# Reading a binder interface edit by edit: a minibinder against a bacterial lactate utilization protein

The target is a lactate utilization protein from bacteria, possibly one domain of it. Structures and binding effects alike are computed here; nothing has been measured, and whether any design binds is unknown.

Target: MNLQAAQDTYHRLRIGRAIENFSRRRFEALFFETAAEAIEYFFSNLTPSDVVGYGGSDTVQQLGIRDRLSLGDVRFLDRSKFGHGYEEQLDIRRQTLSADVFIASSNAVSIAGALVNIDGDGNRVAGLSLGPRRVVLFLGRNKLTEDLDSAIYRARNVAAASLAIQLGKDTPCAKTGRCHDCASPDRICSNLSIIEHCNPPGRITLLFINEDLGL

Starting design: SDFEELERLLDRLAAAFEKVGPEVIDAMLEAFKGFKALALALKALRRAPASPKVAARQAMRNIRRQYRKRSPKERRRLIRAAARAIREYRKRRS

Folding the sequences together gives this model.
């Protein structure tokens, strides 16, 4: 067995354990070998009457899903397509909480069955928690950690630090590659969310993809 | 009602899943081939590294989602497909 096949098998086994645990916690959880398969599944489930909201995600952006939604028949609430004023941006964020389908990723996923997210504006954490009728998360295999503590660690030290660097923020984490729980004026971390149980059952669908995606 | 008929059929499919495992998915794929989203979900579940009980739960959830999204005519078509899946499963065991 070559290196790639061994790595793919290793991650498939970890995703399998995650699917078991998340299923017991009432999430829908599906496995795809490739991003293309997950994308096809997502779009095959949309209807023309669906309103789709977007919670911000390098994974979703990397997959080209936003562009495809913009060209399609569904109403897509994407803040980047609107003016930069605070009130207009807030209005779109508020409308997003009434979407039929809300798409995002997760900063970290514990194999034990927890979703861990950090956001700055509250828009992703809010949509995950309440509002949209359904949530669909695109999850690269790199997001998996063994337990809740390591998921929180990943969210703070890998995802948030990487995002601060990407955004050019003047924060300690952008300089050191790890979280310092800073009070910097440039801090991008406002909310930490942990979701350990899906209510109502099946509201959140986890699309696990056997590829490294996003941050 | 149509919903009650669907639920009885799903209980039977779930029981079959737990008894013989993912081979029931092959019968379901044949029966549901006219429902693209469901077929993609069933193919994903066929390949998933998960227990038969988990696969059954996810499969039934997917069928219920398709039912809720569809017109009355399409709901009857879905119910007939579920009944076909049970007949196909039983034939394969004979």
């Amino acid at each position: 067995m070559n290196l790639q096949a061994a790595q793919d098998t290793y991650h498939r086994l970890r995703i399998g354990r995650a699917i078991e645990n998340f299923s017991r916690r009432r999430f829908e959880a599906l496995f795809f070998e490739t991003a293309a398969e997950a994308i096809e599944y997502f779009f095959s489930n949309l209807t023309p009457s669906d309103v789709v909201g977007y919670g911000g995600s390098d994974t979703v952006q990397q997959l080209g899903i936003r562009d495809r939604l913009s060209l399609g028949d569904v109403r897509f609430l994407d803040r980047s397509k609107f003016g930069h004023g605070y009130e207009e941006q807030l209005d779109i964020r508020r409308q997003t909480l009434s979407a039929d389908v809300f798409i995002a990723s997760s900063n970290a996923v514990s194999i034990a069955g927890a979703l861990v997210n950090i956001d700055g504006d509250g828009n992703r954490v809010a949509g995950l928690s309440l509002g949209p009728r359904r949530v669909v998360l695109f999850l690269g295999r790199n997001k998996l950690t063994e337990d809740l503590d390591s998921a929180i660690y990943r969210a703070r030290n890998v995802a948030a630090a990487s995002l601060a660097i990407q955004l050019g923020k003047d924060t300690p984490c952008a300089k050191t590659g790890r979280c310092h729980d800073c009070a910097s004026p440039d801090r991008i971390c406002s909310n930490l969310s942990i979701i350990e149980h899906c209510n109502p059952p099946g509201r959140i669908t986890l699309l696990f993809i056997n590829e490294d995606l996003g941050l | 009602s149509d919903f009650e008929e669907l639920e009885r059929l799903l209980d039977r499919l779930a029981a079959a899943f737990e008894k013989v495992g993912p081979e029931v998915i092959d019968a379901m794929l044949e029966a549901f081939k006219g429902f693209k989203a469901l077929a993609l979900a069933l193919k994903a579940l066929r390949r998933a590294p998960a227990s038969p009980k988990v696969a059954a739960r996810q499969a039934m959830r997917n069928i219920r989602r398709q039912y809720r999204k569809r017109s009355p005519k399409e709901r009857r078509r879905l119910i007939r497909a579920a009944a076909r899946a049970i007949r196909e499963y039983r034939k394969r065991r004979s």

This 94-residue minibinder meets the target with helix 3, helix 4 and the loop between them. On helix 3, K36 forms a salt bridge with the target's E40, R47 another with E37, and A37, L40, A41, A44 and L45 line the contact surface. In the loop, P49 rests against the target's R12, G16 and F31, while S51 hydrogen-bonds to E20. Helix 4 adds mostly polar contacts, including a salt bridge from R65 to the target's E28. Each variant below is built on the template, meaning the best design so far.

## 1. V54R

V54 sits on helix 4, its small greasy side chain against the target's E20 and S23. The edit puts a long, charged arginine there.

The result is a large predicted loss, and the template stays. R54 has no reliably modelled position, so its contacts can't be read. Probably a bulky charge fits poorly where a compact side chain sat.

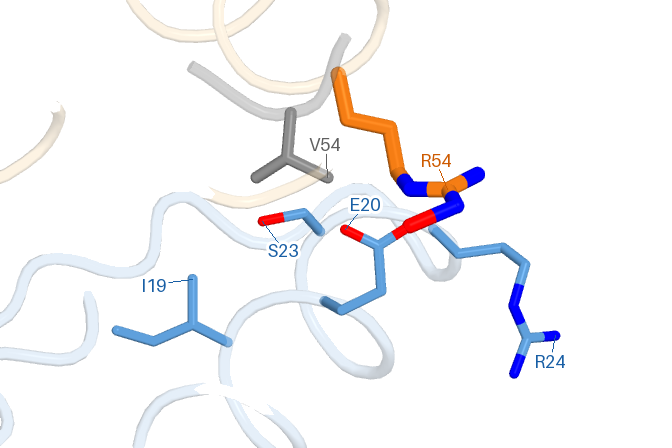
Close-up of V54R beside the target's I19, E20, S23 and R24, with the old side chain gray, the new one orange and the target blue. In every panel, a dashed line is a polar contact in that particular model; a bond that most other predictions lack is treated as absent in the text.

## 2. L40I/P49Y/R65Y

L40 on helix 3 lies against the target's E40 and Y41. P49 touches R12, G16 and F31. R65 on helix 4 pairs with E28 and lies along R134, despite the like charge.

Computed binding goes down, and the template is unchanged. I40 keeps both of its neighbors, but Y49 finds no lasting contact, and Y65 swaps the salt bridge for a hydrogen bond to R134. S51 also loses its hydrogen bonds to E20. Losing the charge pair with E28 may contribute, though three edits together can't be untangled.

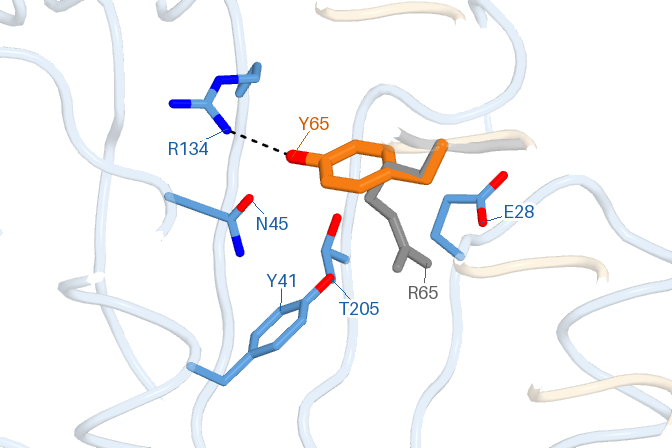
Close-up of R65Y, the old binder laid onto the new pose, with the target's E28, Y41, N45, R134 and T205.

## 3. L40R

Here L40 changes alone, from a greasy side chain against the target's E40 and Y41 to a long, positively charged one.

The variant underperforms the template in silico, so L40 remains. R40 still lies against E40 and Y41, but the neighboring K36 loses its salt bridge with E40. Two positive side chains may be competing for one acid, though the contacts alone don't settle it.

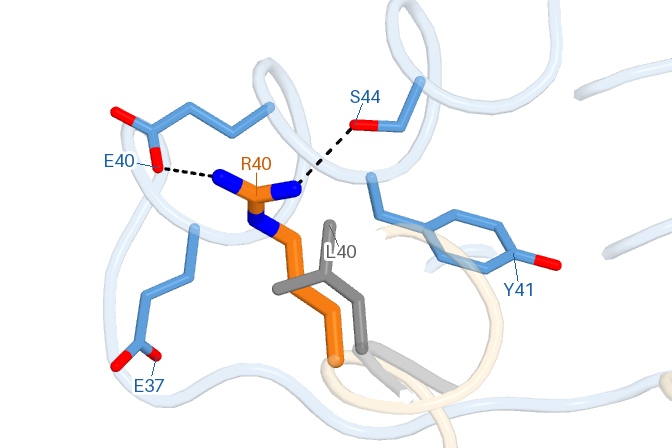
Close-up of L40R with the target's E37, E40, Y41 and S44.

## 4. A44P

A44, on helix 3, rests against the target's F32. Proline is also greasy, but it cannot supply the backbone hydrogen that a helix normally uses.

This brings a predicted loss, and A44 is kept. P44 still meets F32, yet contacts fall away nearby: K36 loses E40 and S44, and L45 loses L30. R65 gains a hydrogen bond to Y41. The likely reason is a disturbed helix 3 rather than a poor contact at F32 itself.

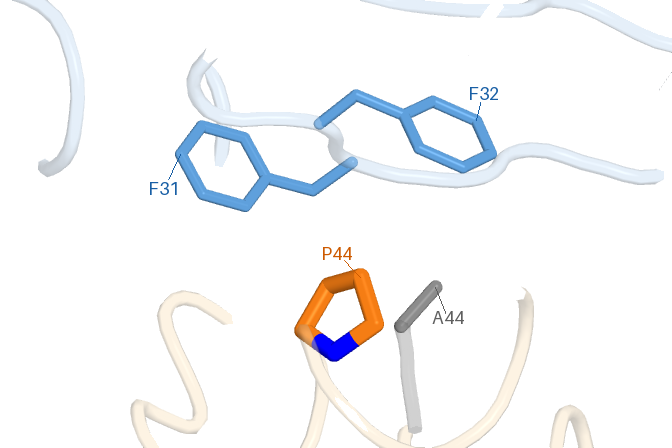
Close-up of A44P with the target's F31 and F32.

## 5. K36H

K36, on helix 3, makes a salt bridge with the target's E40 and lies against S44. Histidine is shorter and only partly charged at neutral pH.

Computed binding holds about level, and the template stays as it was. H36 makes a hydrogen bond to E40 but no longer rests on S44. One polar link to the acid perhaps stands in for another.

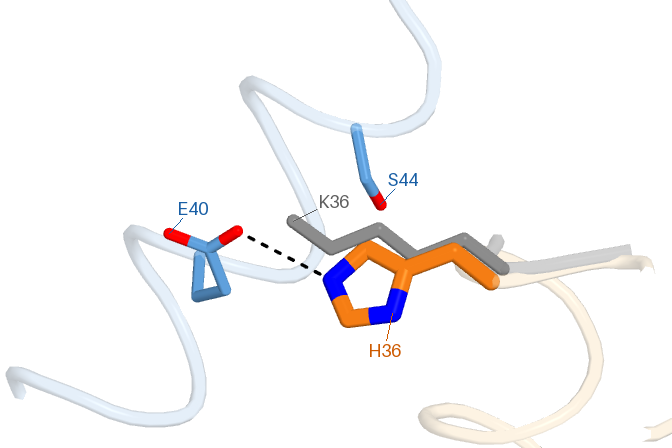
Close-up of K36H with the target's E40 and S44.

## 6. R47E/V54P/R65Y

R47, at the end of helix 3, pairs with the target's E37. V54 sits against E20 and S23, and R65 pairs with E28 while lying along R134.

Computed binding drops sharply, and none of the edits is kept. None of the three new side chains has a trustworthy modelled position. Replacing a base with an acid near E37 could well repel, but the loss can't be assigned to any one edit.

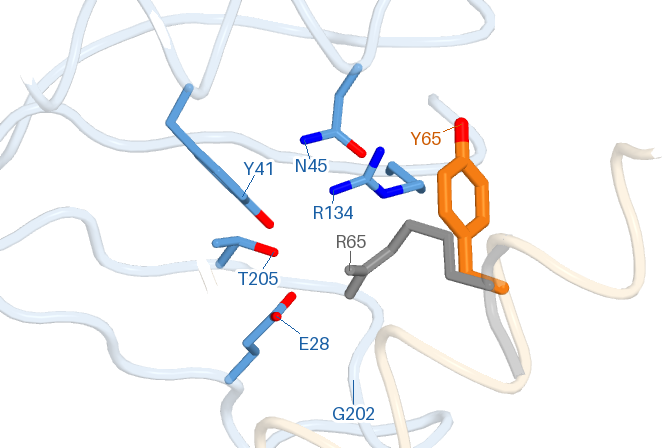
Close-up of R65Y, the variant laid onto the earlier design's pose, with the target's E28, Y41, N45, R134, G202 and T205.

## 7. R47Q/V54T/A82V

R47 pairs with the target's E37, and V54 lies against E20 and S23. A82, on helix 5, has no lasting contact with the target.

The variant outperforms the template in silico and replaces it, carrying Q47, T54 and V82 forward. Q47 now rests on F31, while T54 meets I19 and E20 and hydrogen-bonds to E20. V82 still touches nothing steadily. R57 gains S23, and R61 gains R26. Threonine is close to valine in size but adds a hydroxyl, which may suit E20; even so, the gain belongs to the three edits jointly.

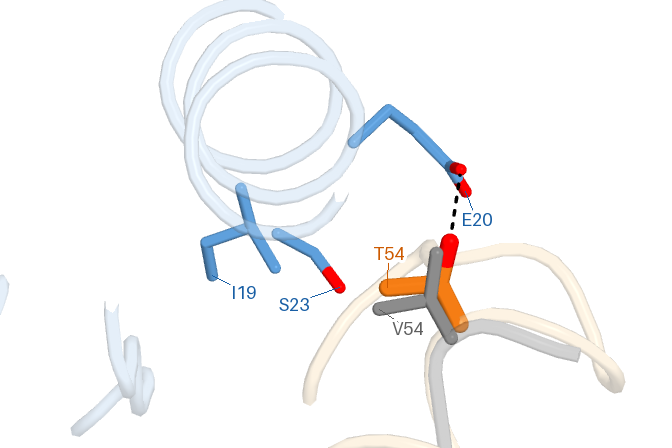
Close-up of V54T with the target's I19, E20 and S23.

## 8. A37H/P49H/T54V

A37 on helix 3 lies against the target's S44 and N45. P49 touches R12 and G16, and T54 has its contacts with I19 and E20. T54V restores the starting residue.

Computed binding goes down, so A37, P49 and T54 stay. H37 is busy, with hydrogen bonds to Y41 and S44, but H49 makes no steady contact and V54 has no hydrogen bond to E20. Q58 loses its hydrogen bonds to S23 and to the backbone of F27. Those lost polar contacts may outweigh the new ones, but the edits aren't separated.

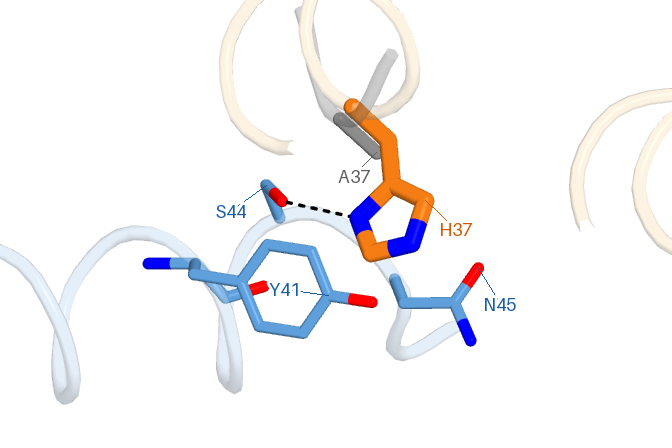
Close-up of A37H with the target's Y41, S44 and N45.

## 9. R65E

In the template, R65 pairs with the target's E28, lies along R134, and hydrogen-bonds to T205 and the backbone of G202. This single edit reverses its charge.

A large predicted loss follows, and R65 stays. E65 holds no lasting contact, and K36, L45 and Q58 each lose one too. Most likely the acid is repelled by E28, where the arginine was attracted.

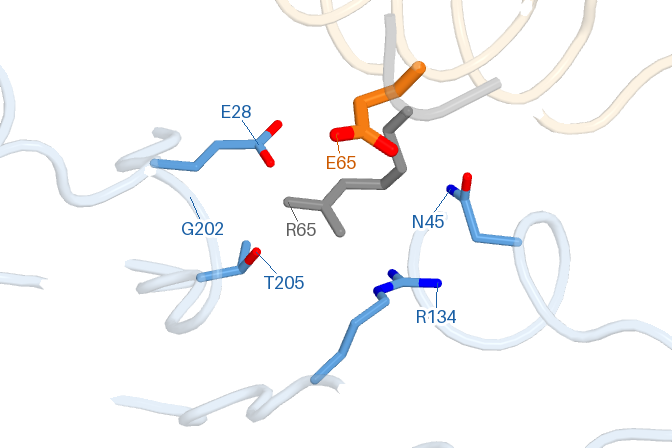
Close-up of R65E with the target's E28, N45, R134, G202 and T205.

## 10. A37K

A37 offers a tiny side chain to the target's S44 and N45. Lysine is much longer and carries a charge.

The variant falls far below the template in computed binding, and A37 is retained. K37 can't be placed with confidence, so the contacts explain little. A long side chain probably crowds a spot that alanine fits closely.

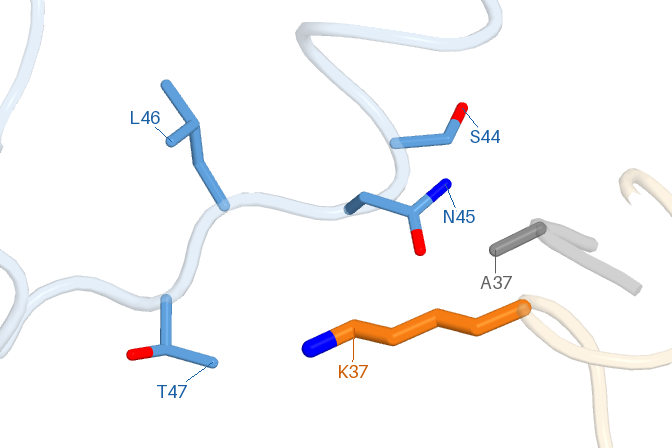
Close-up of A37K with the target's S44, N45, L46 and T47.

## 11. A48S

A48, in the loop after helix 3, rests against the target's F31. Serine is nearly the same size but polar.

Computed binding goes up, and S48 joins the template. S48 itself only grazes I19 and F31. Nearby, P49 gains F31 and A50 gains I19, while K36 loses its salt bridge with E40, R57 loses S23 and R61 loses R26. With contacts both won and lost, the model offers no clear reason for the gain.

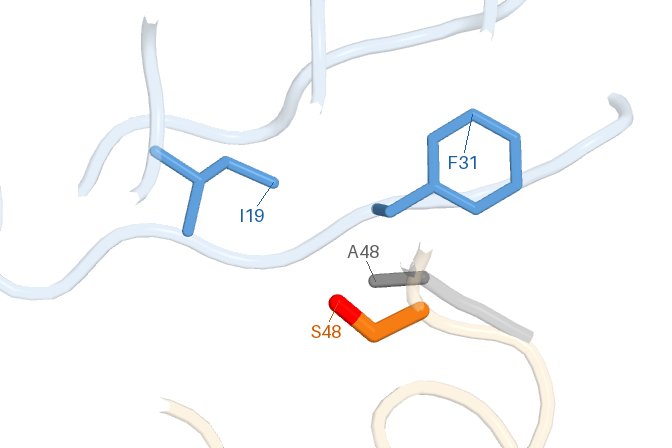
Close-up of A48S with the target's I19 and F31.

## 12. A37V/Q47N/S48A

A37 lies against the target's S44 and N45. Q47 lightly touches F31, E33 and E37, and S48 grazes I19 and F31. S48A restores the starting residue.

The predicted loss is large, and the template holds. V37 meets Y41 as well as S44 and N45, while N47 and A48 only brush F31. Elsewhere A41 and R65 lose contacts with Y41, and A50 loses I19, though R57, R65 and K69 each gain one. This mixture doesn't explain so large a drop, nor show which edit matters most.

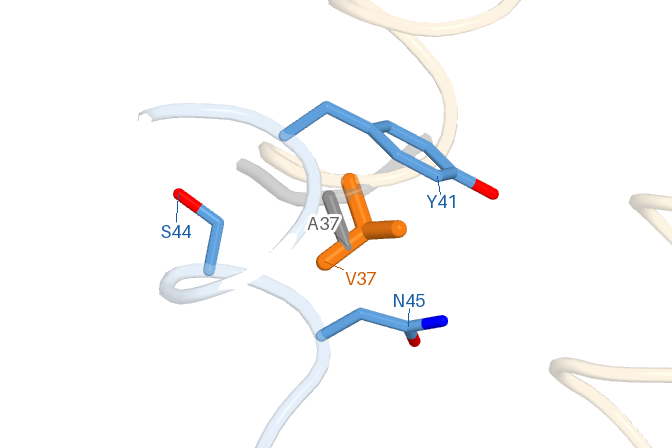
Close-up of A37V with the target's Y41, S44 and N45.

## 13. K69R

K69, on helix 4, hydrogen-bonds to the backbone of the target's N45. Arginine keeps the positive charge on a longer side chain.

This variant outperforms the template in silico, so R69 is carried forward. It keeps the hydrogen bond and adds a salt bridge with D50. A50 also gains E20, and R65 a hydrogen bond to N45. Pairing opposite charges at D50 is a plausible source of the gain.

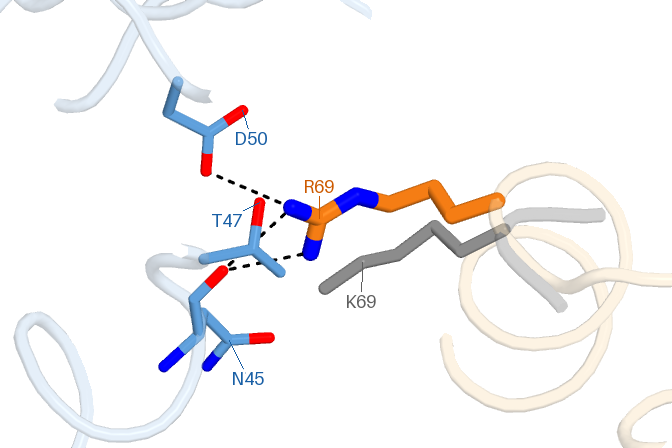
Close-up of K69R with the target's N45, T47 and D50.

## 14. N62S/R69K/K91R

N62, on helix 4, hydrogen-bonds to the target's E28 and Y41. R69 bonds to the backbone of N45 and pairs with D50. K91, on helix 5, makes no lasting contact.

Computed binding goes down, and the template survives intact. S62 merely skims E28 and Y41; K69 keeps its hydrogen bond but loses D50 and sits near the like-charged R134. R91 still touches nothing steadily. Shorter serine may fall short of N62's partners, but its share of the loss is unknown.

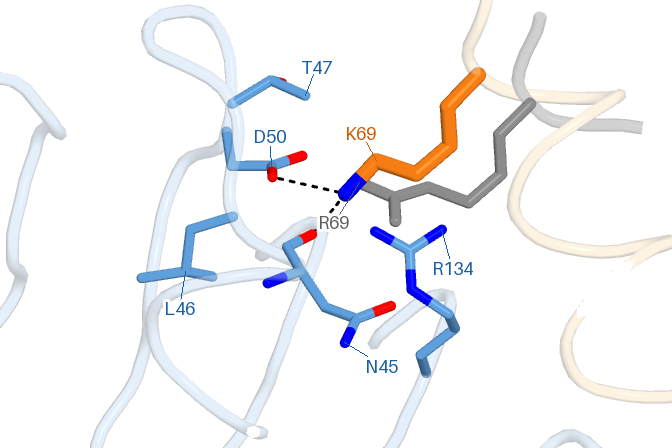
Close-up of R69K with the target's N45, L46, T47, D50 and R134.

## 15. K36P

K36 now rests against the target's S44, without its earlier salt bridge. The edit places a proline within helix 3.

It yields a predicted loss, and K36 remains. P36 has no steady contact, and R61 loses its hydrogen bond to the backbone of F27. Proline's poor fit within a helix is the likeliest cause.

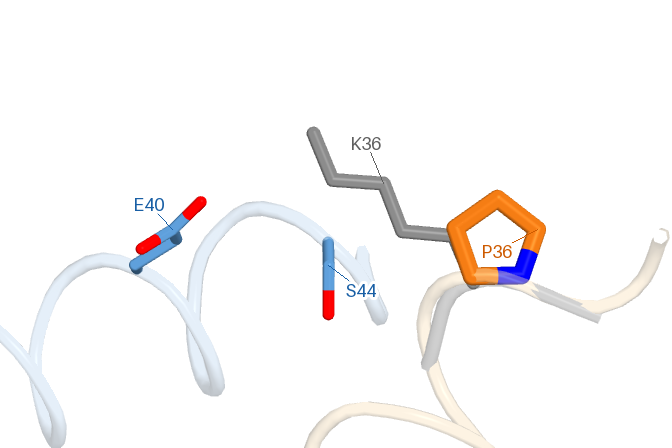
Close-up of K36P with the target's E40 and S44.

## 16. A41M

A41, on helix 3, lies against the target's Y41. Methionine is greasy too, but longer and flexible.

In silico, the variant and the template come out about even, so A41 is kept. M41 reaches L30 instead of Y41, while A37 loses N45, L45 loses L30 and P49 loses I15. A new greasy contact perhaps offsets those losses.

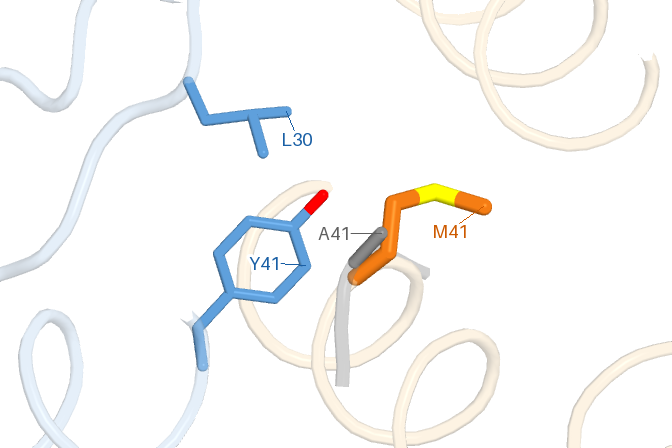
Close-up of A41M with the target's L30 and Y41.

## 17. A41R

The same alanine against the target's Y41 now becomes arginine, which is long and charged.

Computed binding falls steeply, and A41 stays. R41 touches both L30 and Y41, but K36 loses S44, A37 loses N45 and L40 loses Y41. Since methionine is tolerated here, charge beside greasy L30 is a likelier problem than length alone.

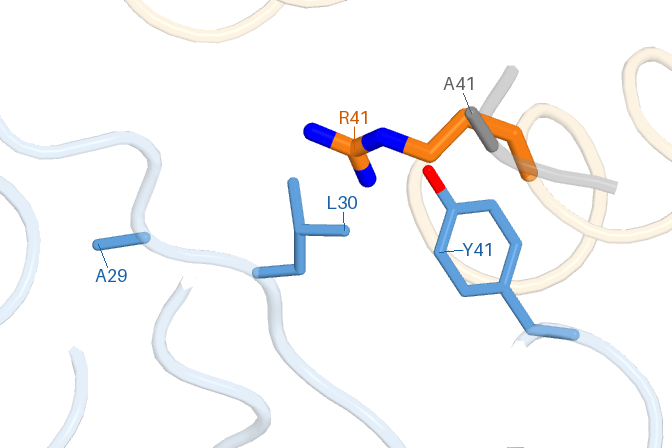
Close-up of A41R with the target's A29, L30 and Y41.

## 18. R69H

R69 hydrogen-bonds to the backbone of the target's N45 and pairs with D50. Histidine is shorter and mostly uncharged at neutral pH.

Computed binding barely moves, and R69 is retained. H69 gives up both contacts and rests against R134 instead. That contact may compensate, which leaves the worth of the D50 salt bridge less certain.

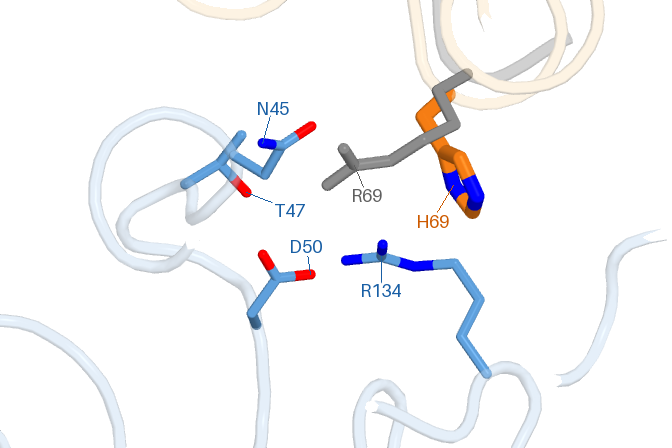
Close-up of R69H with the target's N45, T47, D50 and R134.

## The leading design

The overall best is variant 13, which carries R47Q, A48S, V54T, K69R and A82V. Its computed binding is far better than the starting design's. Of the five new residues, only T54 and R69 make steady contacts in the model.

Final design: SDFEELERLLDRLAAAFEKVGPEVIDAMLEAFKGFKALALALKALRQSPASPKTAARQAMRNIRRQYRRRSPKERRRLIRAVARAIREYRKRRS

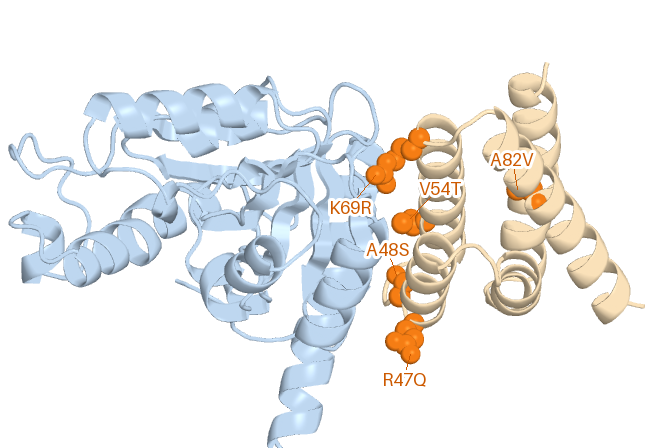
The whole final complex, target pale blue and binder pale orange, with the side chains that differ from the start as orange spheres.

## What this target wants from a binder

The predictions favor a compact helix 3 surface. Position 37 is best left as alanine: lysine alone is costly, and histidine and valine both appear in losing combinations. Position 41 accepts alanine or methionine but not arginine, and position 40 favors leucine over arginine. Proline is best avoided at 36 and 44, while 36 tolerates histidine.

In the loop, proline at 49 meets the target's F31 and its neighbors; tyrosine and histidine lose that contact, though only in combined variants. Serine is favored at 48, for reasons the contacts leave open.

On helix 4, the predictions favor a positive charge at 65, facing the target's E28, and strongly disfavor an acid. Position 54 wants something small: arginine fails, and threonine appears in the better design, though never tested alone. Asparagine at 62 is worth keeping for its hydrogen bonds, with its value unisolated. At 69, arginine improves on lysine, but histidine does about as well, so the salt bridge to D50 looks helpful rather than essential.